# Designing a nanobody against an HPr domain-containing protein

The target is an HPr domain-containing protein from Enterovibrio.

Target sequence: MEEHVKAKVWLTGGFDLHVRPAARLARLMQGYDARVELAETVDGPWVCATRQAALVRLKLRSDYPVYIRASGQDKIAAMSVIVDCLEGVDCQQRENR

Starting nanobody, numbered sequentially rather than by an antibody scheme: QVQLQESGGGLVQPGGSLRLSCAASGFTISSNGMGWFRQAPGKEREFVAASIGSYGITNYADSVKGRFTISTDNAKNTVYLQMNSLNSGDTAVYYCAASKSPRVFVEYSGYYNYWGQGTQVTVSS

The predicted pose of the binder on its target:
């Protein structure tokens, strides 16, 4: 029985997972021996983080959490990477003028 | 440099209450996610509760929801865990932990970089 590690992330400041950040996230997750999934609610539906098109369809609203679960050999490393990505270092759109 | 110091543990009867404190130095708790974990003998360290700094956003393990409350006092740079309706399943060493971000709750203990020494809570009749 595969155990999940879980995270709950708040995306303050209006972060959206647009085509470019979604593509980058999907490519990063393909490098891990882990199944990483995201959902808008604790009950799903769950979206695989390697599926760019599905990621883009997620409605990641400010002031609501996104739920993440990971399983597999690399679940710990994969969780750290996706959490850092969603916090905006690699995946958040920059607000420049 | 960074230190977390837990206190407030002890022996308590079933149904009783305890309040744990975690004093932080070397950083400001409002700039970090703060959490409580616990470890019973022979078991892995498990998530108990987490708080996003001064935002008041909290998360709890299902086994403690409704009985435990995490809170913060930013002026004292201290995180608290109020534990009510304690039962024998709550017996463990309780650890305070700090994450690198004020916006994230992570239930996995390996995400946290800073840990206290732990405080023992024993629930027995």
């Amino acid at each position: 029985m595969e155990e999940h590690v879980k995270a709950k992330v708040w995306l303050t400041g209006g972060f959206d997972l647009h085509v470019r950040p979604a593509a980058r996230l999907a490519r990063l997750m393909q490098g891990y021996d882990a199944r990483v999934e995201l959902a808008e609610t604790v009950d799903g539906p769950w979206v695989c983080a390697t599926r760019q098109a599905a990621l883009v369809r997620l409605k990641l609203r400010s002031d609501y959490p996104v739920y993440i679960r990971a399983s597999g050999q690399d679940k710990i490393a994969a969780m750290s990477v996706i959490v850092d990505c969603l916090e905006g270092v690699d995946c958040q759109q920059r607000e420049n003028r | 440099q960074v230190q977390l110091q837990e206190s407030g543990g002890g022996l308590v009867q079933p149904g009783g209450s305890l309040r744990l404190s975690c004093a932080a130095s070397g950083f400001t708790i409002s700039s970090n996610g703060m959490g409580w974990f616990r470890q019973a003998p022979g078991k892995e360290r498990e998530f108990v509760a987490a708080s996003i700094g001064s935002y008041g956003i909290t998360n709890y393990a299902d086994s403690v929801k409704g009985r435990f409350t995490i809170s913060t006092d930013n002026a004292k740079n201290t995180v608290y865990l109020q534990m009510n309706s304690l039962n024998s399943g709550d017996t463990a060493v309780y650890y305070c932990a700090a994450s690198k971000s004020p916006r994230v709750f992570v239930e996995y203990s390996g995400y946290y970089n800073y840990w206290g020494q732990g405080t023992q809570v024993t629930v027995s009749s």

All structures here, and all gains, losses and neutral effects, are computed estimates rather than measurements.

## Y111L

The CDR3 mutation Y111L is predicted to weaken binding. In the starting nanobody, Tyr111 rests against Val83 in a target helix, whereas the leucine mutant cannot be placed reliably on the target. Leucine is hydrophobic, but it lacks the reach and flat face of an aromatic ring, which may matter here. The starting design remains the current lead.

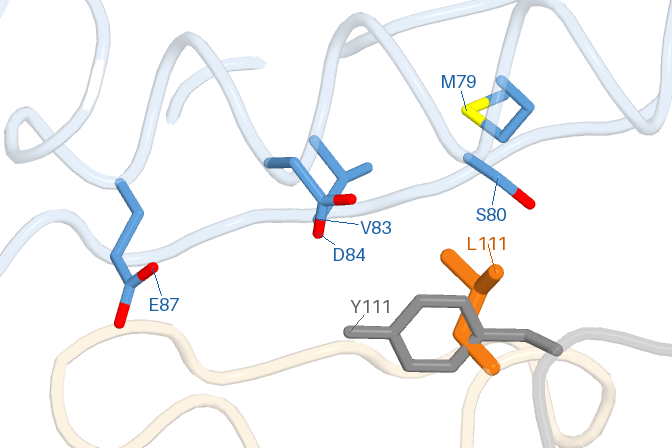
Y111L near target Val83, Asp84 and Glu87, with the old side chain in gray, the new one in orange and target residues in blue. Dashes in these pictures mark polar contacts in a single prediction; the text counts only contacts that most of the models share.

## N59L, S101L and F105Y

This triple mutant is disfavored by the calculation and is set aside. In the current lead, Asn59 in CDR2 grazes target Lys8, while in CDR3 Ser101 hydrogen-bonds to target Glu87 and Phe105 lies against target Trp10. The mutant has no dependable bound structure. Leucine cannot reproduce the serine's side-chain hydrogen bond, which is one possible cost, but the three effects cannot be separated.

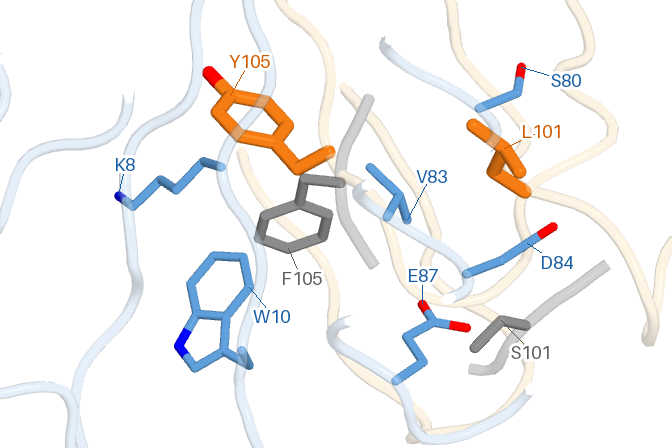
F105Y and S101L, with target residues including Lys8, Trp10 and Glu87.

## I52V, S101D and Y108D

With these mutations the nanobody is less likely to bind, by the model, so the current lead stands. Ile52 in CDR2 ordinarily contacts target Trp10, and Tyr108 in CDR3 covers target Val5 and Ile76. The mutant's position on the target is uncertain, but chemistry suggests two problems. Asp101 would replace a hydrogen-bond partner of target Glu87 with a like charge, and Asp108 would bring a carboxylate to a hydrophobic patch.

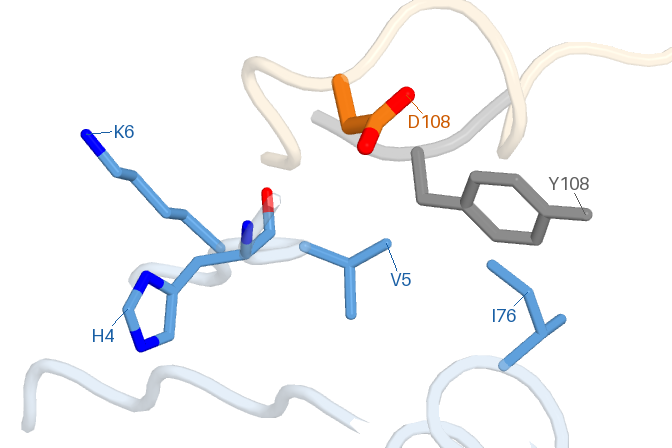
Y108D beside target His4, Val5, Lys6 and Ile76.

## E107D

Shortening this CDR3 side chain by one methylene group is predicted to strengthen binding greatly. Glu107 only brushes Lys6, on a target strand. Asp107 sits against that lysine, pairs with it backbone to backbone and forms a further hydrogen bond to its main chain.

The change spreads along the loop. Binder Arg103 gains a backbone hydrogen bond with target Trp10, and binder Phe105 shifts from Trp10 to target Lys8. Because the charge is unchanged, the likely explanation is geometric: the shorter acid seems to let CDR3 lie along the target strand like an added strand of a sheet. This mutant becomes the current lead.

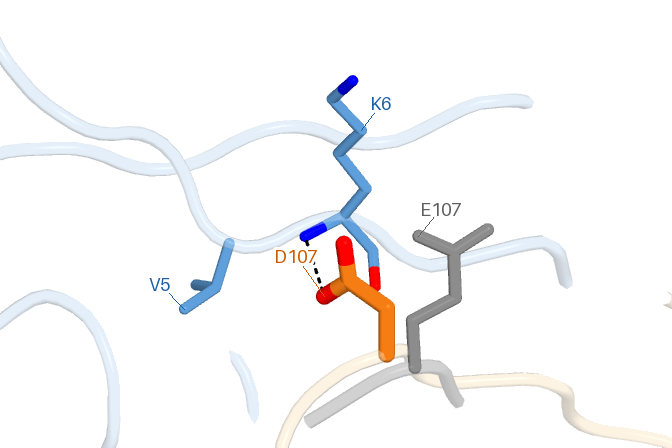
E107D next to target Val5 and Lys6.

## R103I, F105Y and D107A

Together, these CDR3 mutations are predicted to destabilize the complex severely, and none is kept. In the current lead, binder residues 103, 105 and 107 make backbone hydrogen bonds with target Trp10, Lys8 and Lys6, respectively, and Arg103 also contacts target Thr12. The model finds no convincing arrangement for the mutant. Its backbone could in principle make the same bonds, so the side chains may help hold the loop in register, although no single mutation can be blamed.

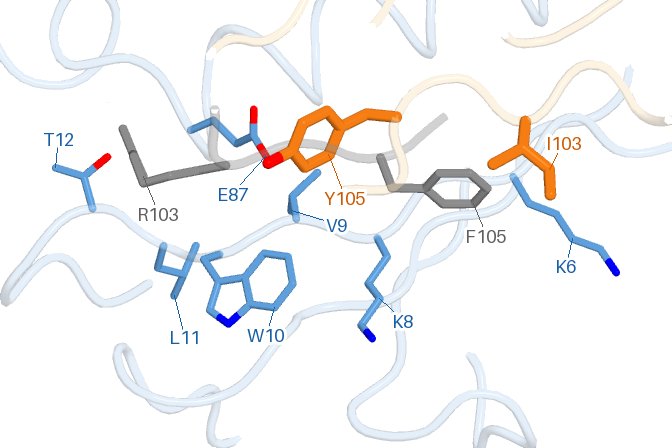
F105Y and R103I with target residues including Lys8, Trp10 and Thr12.

## V104Y, Y108V and Y111S

The calculation strongly disfavors this mutant, leaving the current lead unchanged. All three original CDR3 residues contact the target's helical surface: Val104 fits among Val9, Val83 and Glu87, Tyr108 meets Val5, Ile76 and Met79, and Tyr111 leans on Val83. No trustworthy complex emerges after mutation. A tyrosine may be too bulky for the space at 104, while the other two mutations remove rings that cover hydrophobic surface.

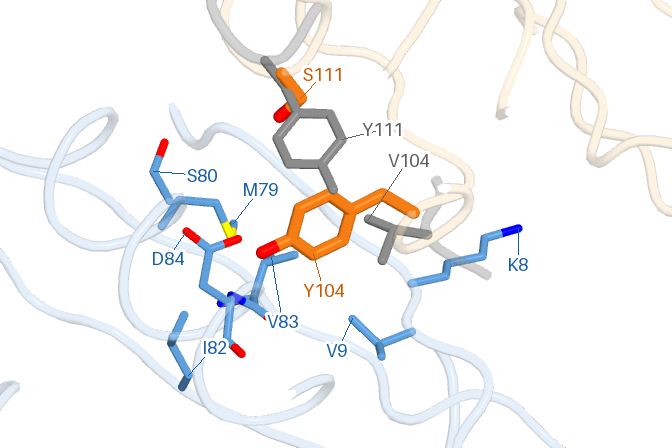
V104Y and Y111S laid onto the earlier design's pose, near target Val9, Met79 and Val83.

## Y55R, R103N and G110A

This combination is predicted to stabilize the complex, and all three mutations are carried forward. Tyr55 in CDR2 has no consistent target contact, but Arg55 reaches target Trp10. In CDR3, Asn103 keeps the backbone bond with Trp10 and lies against that residue, where Arg103 lay against target Thr12. Ala110 adds a marginal contact with target Ile76, which glycine lacked.

Arginine suits a tryptophan neighbor because its flat, positive guanidinium group can rest on an aromatic face. That is a plausible source of the gain, but this mutant does not isolate it.

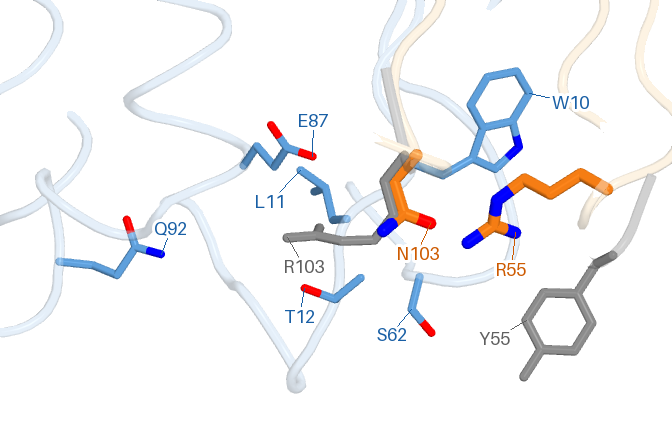
R103N and Y55R around target Trp10, Thr12 and Ser62.

## I57S

I57S in CDR2 is favored by the calculation and joins the current lead. Both isoleucine and serine contact target Trp10, so a large hydrophobic side chain is apparently unnecessary here. Elsewhere, binder Tyr111 gains a hydrogen bond to target Glu87. The smaller residue may allow the nanobody to settle differently, but the local contacts do not explain the improvement.

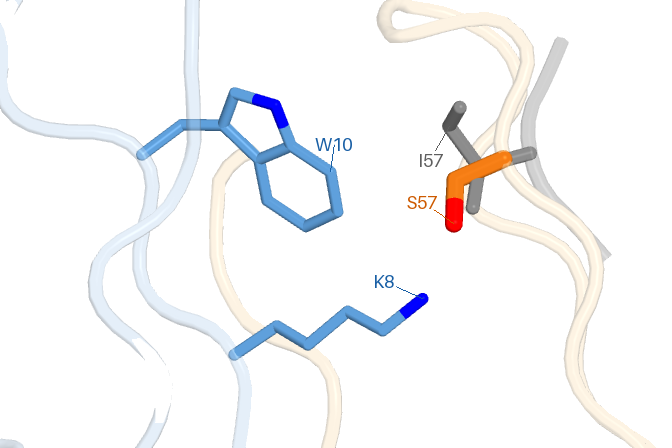
I57S beside target Lys8 and Trp10.

## N59A, D107E and Y108L

Binding is predicted to weaken sharply with these mutations, which are discarded. Binder Asn59 now hydrogen-bonds to target Lys8, and alanine leaves only a faint contact. Glu107 preserves the backbone pairing with target Lys6 but loses the additional bond to its main chain and the contact with target Val5. Leu108 still covers target Val5, Ile76 and Met79, without the tyrosine's hydrogen bond to target Ser80.

Much of the packing thus survives while polar contacts disappear. The result agrees with the earlier preference for aspartate at 107, though the other mutations may share the cost.

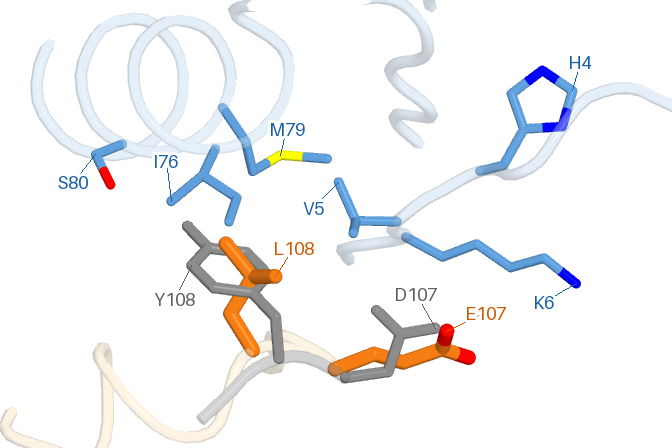
Y108L and D107E near target Val5, Lys6, Ile76, Met79 and Ser80.

## I52V, S101V and Y111M

By the model, this mutant is much less likely to bind, and the current lead is retained. Binder Ile52 makes only slight contact with target Trp10 at this stage. Binder Ser101 and Tyr111 both hydrogen-bond to target Glu87, and the tyrosine also touches target Val83. The mutant's binding mode is unresolved. Neither valine nor methionine offers a hydroxyl, so leaving Glu87 without these partners, and losing the ring at 111, may contribute.

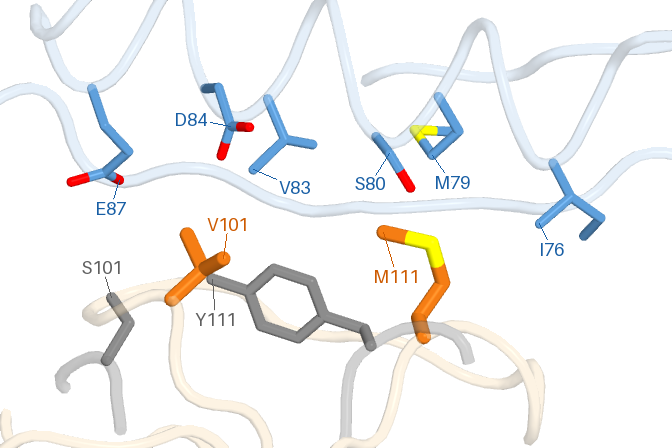
Y111M and S101V near target Val83, Asp84 and Glu87.

## N103R

Restoring arginine at 103 leaves predicted binding about the same, so asparagine stays. Both residues make the backbone bond with target Trp10. Arginine adds contacts with target Trp10, Thr12 and Glu87, including main-chain hydrogen bonds and a salt bridge to the glutamate, while binder Tyr111 loses its bond to Glu87.

More contacts need not mean a better design. The lost bond, or the cost of ordering a long side chain, may offset them. The tie also suggests that R103N was not the main reason for the earlier gain.

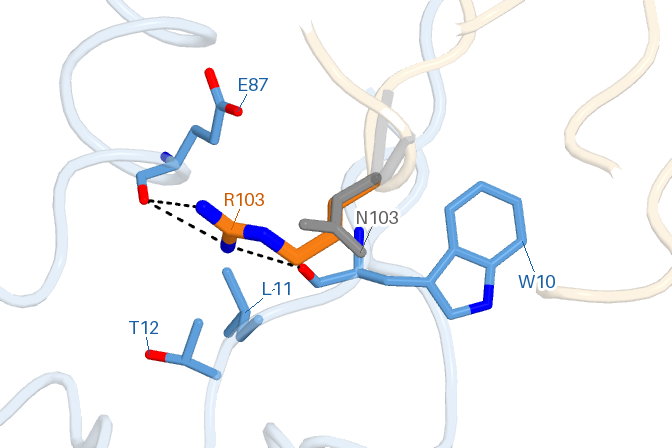
N103R among target Trp10, Leu11, Thr12 and Glu87.

## I52M, R55W and N103M

These mutations are heavily disfavored by the calculation and are not adopted. The original binder residues all meet target Trp10: Ile52 lightly, Arg55 more fully and Asn103 through its backbone. The mutant cannot be positioned with confidence. Surrounding a tryptophan with more hydrophobic groups may look attractive, but crowding or the loss of the arginine's positive charge could outweigh any benefit.

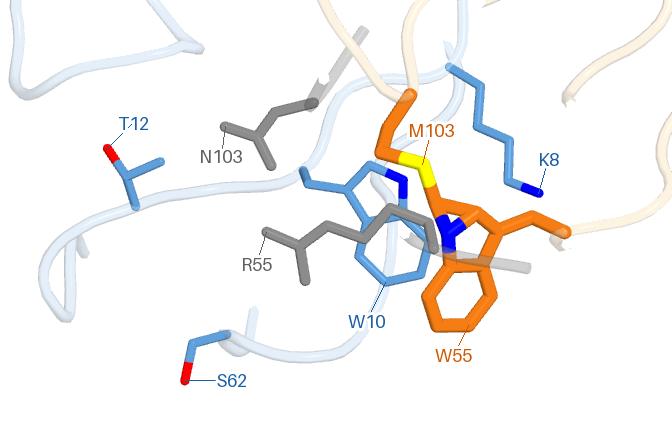
N103M and R55W near target Lys8, Trp10, Thr12 and Ser62.

## Y108N

The calculation is essentially indifferent to Y108N, and the current lead keeps its tyrosine. Asn108 still contacts target Val5 and Ile76 but gives up target Met79 and the hydrogen bond to target Ser80. Binder Tyr111 also loses its bond to target Glu87. The contacts do not show what compensates, but in this background neither the ring nor the hydroxyl at 108 appears essential.

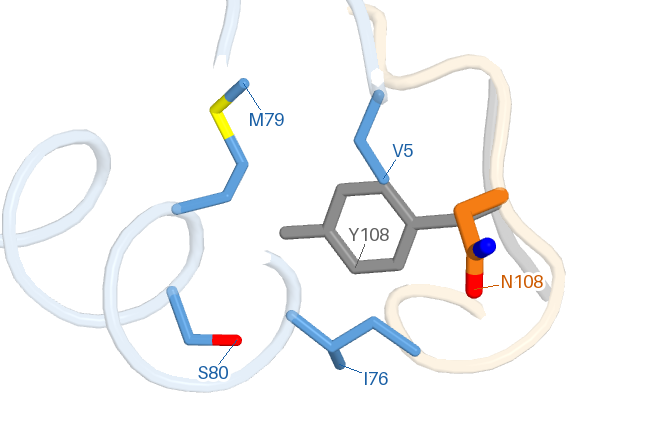
Y108N beside target Val5, Ile76, Met79 and Ser80.

## S101R, Y108N and Y111F

This CDR3 mutant is predicted to strengthen binding and becomes the current lead. Where Ser101 offered a hydrogen bond to target Glu87, Arg101 forms salt bridges with both Asp84 and Glu87 and lies against Val83. Phe111 leaves the tyrosine's partners, target Val83 and Glu87, for Ile76, Met79 and Ser80. Asn108 again contacts target Val5 and Ile76.

The mutations appear complementary: arginine serves the acidic part of the helix, and phenylalanine covers surface vacated by Tyr108. Since Y108N alone is neutral, the gain probably involves S101R, Y111F or both.

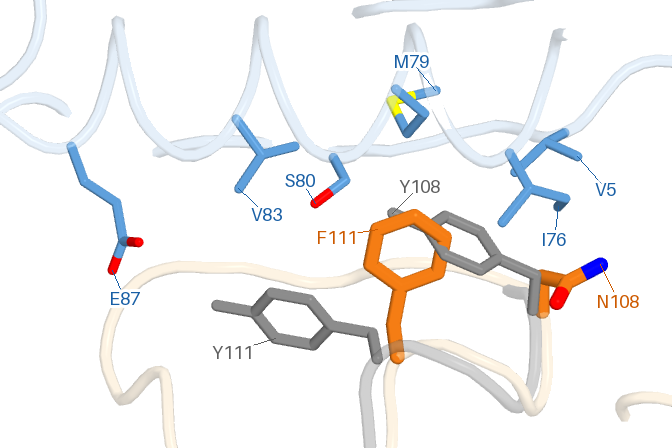
Y108N and Y111F with target residues including Val5, Ile76, Met79 and Ser80.

## S57G, F105Y and V106Y

A large destabilization of the complex is predicted for this mutant, so the current lead holds. Gly57 loses the serine's contact with target Trp10. In CDR3, Tyr105 retains the backbone bond with target Lys8 but trades target Ala7 for Trp10, and Tyr106 extends beyond Ala7 to target Met79 and Val83.

Neighboring residues shift too. Binder Ala110 and Phe111 pick up target Ile76 and Val5, respectively, but binder Asn59 loses its bond to Lys8, Asn108 leaves Ile76 and Phe111 leaves Ser80. The added bulk may displace a loop that already fits well.

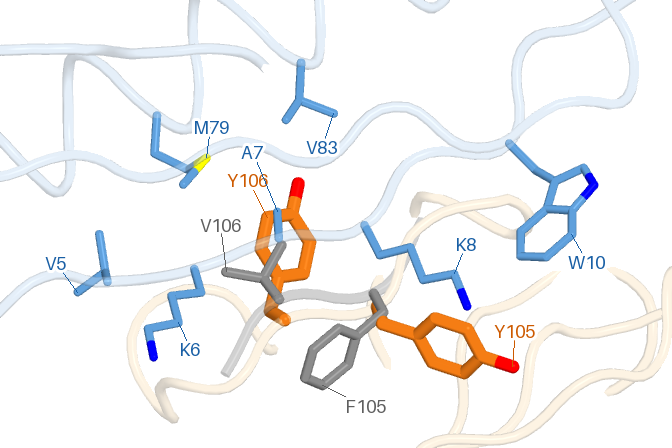
F105Y and V106Y near target Ala7, Lys8, Trp10, Met79 and Val83.

## V104E, F105Y and N108L

These CDR3 mutations make binding far less likely, by the model, and are dropped. In the current lead, Val104 nestles among target Val9, Val83 and Glu87, Phe105 runs along target Ala7 and Lys8, and Asn108 meets target Val5 and Ile76. The mutant yields no reliable complex. Glu104 would put a negative charge between hydrophobic residues and another glutamate, a plausible penalty. F105Y appears only in disfavored mutants, but never alone, so its own effect is unknown.

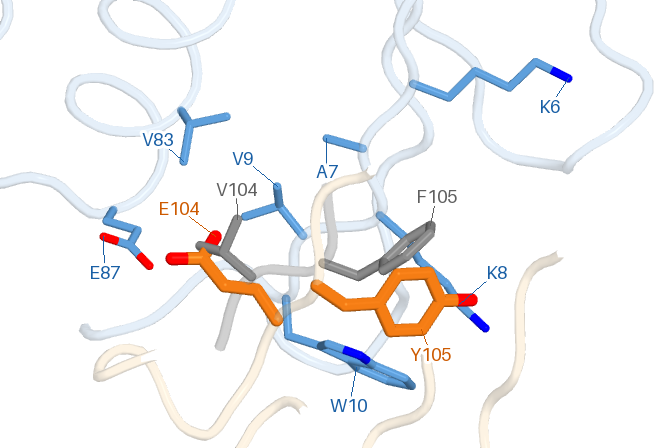
F105Y and V104E near target Lys8, Val9, Val83 and Glu87.

## The final design

The best design carries Y55R, I57S, S101R, R103N, E107D, Y108N, G110A and Y111F. It is predicted to bind far better than the starting nanobody, and its interface is modelled with confidence.

Final sequence: QVQLQESGGGLVQPGGSLRLSCAASGFTISSNGMGWFRQAPGKEREFVAASIGSRGSTNYADSVKGRFTISTDNAKNTVYLQMNSLNSGDTAVYYCAASKRPNVFVDNSAFYNYWGQGTQVTVSS

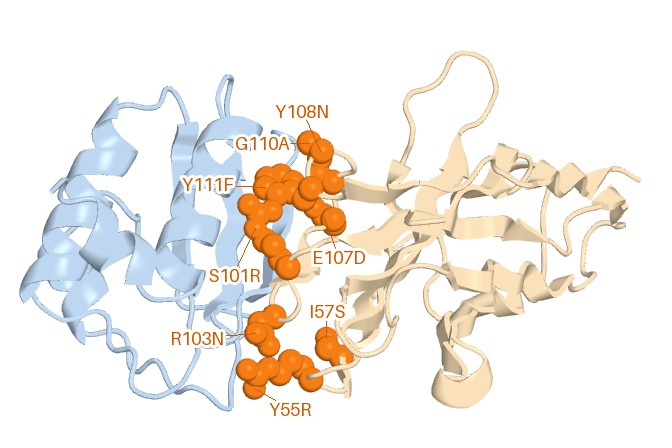
The final complex, with the target in pale blue, the nanobody in pale orange and side chains that differ from the start as orange spheres.

## What the target wants from a binder

The predictions favor a CDR3 whose residues 103, 105 and 107 pair through their backbones with target Trp10, Lys8 and Lys6. The clearest single preference is for aspartate over glutamate at 107, while 103 accepts asparagine or arginine.

Toward the target's helix, the favored design offers arginine at 101 for Asp84 and Glu87, and an aromatic ring at 111 for Ile76 and Met79. It keeps compact valines at 104 and 106 and phenylalanine at 105. Position 108 tolerates tyrosine or asparagine. In CDR2, Ile52, Arg55 and a small serine at 57 gather around target Trp10, with Arg55 also bonding to the backbone of target Ser62 and Asn59 to target Lys8.

The calculations argue against leucine at 111. More tentatively, because the evidence comes from combined mutations, they discourage acidic residues at 101, 104 and 108, aliphatic residues at 101, bulky rings at 104 and 106, and larger hydrophobic groups around target Trp10.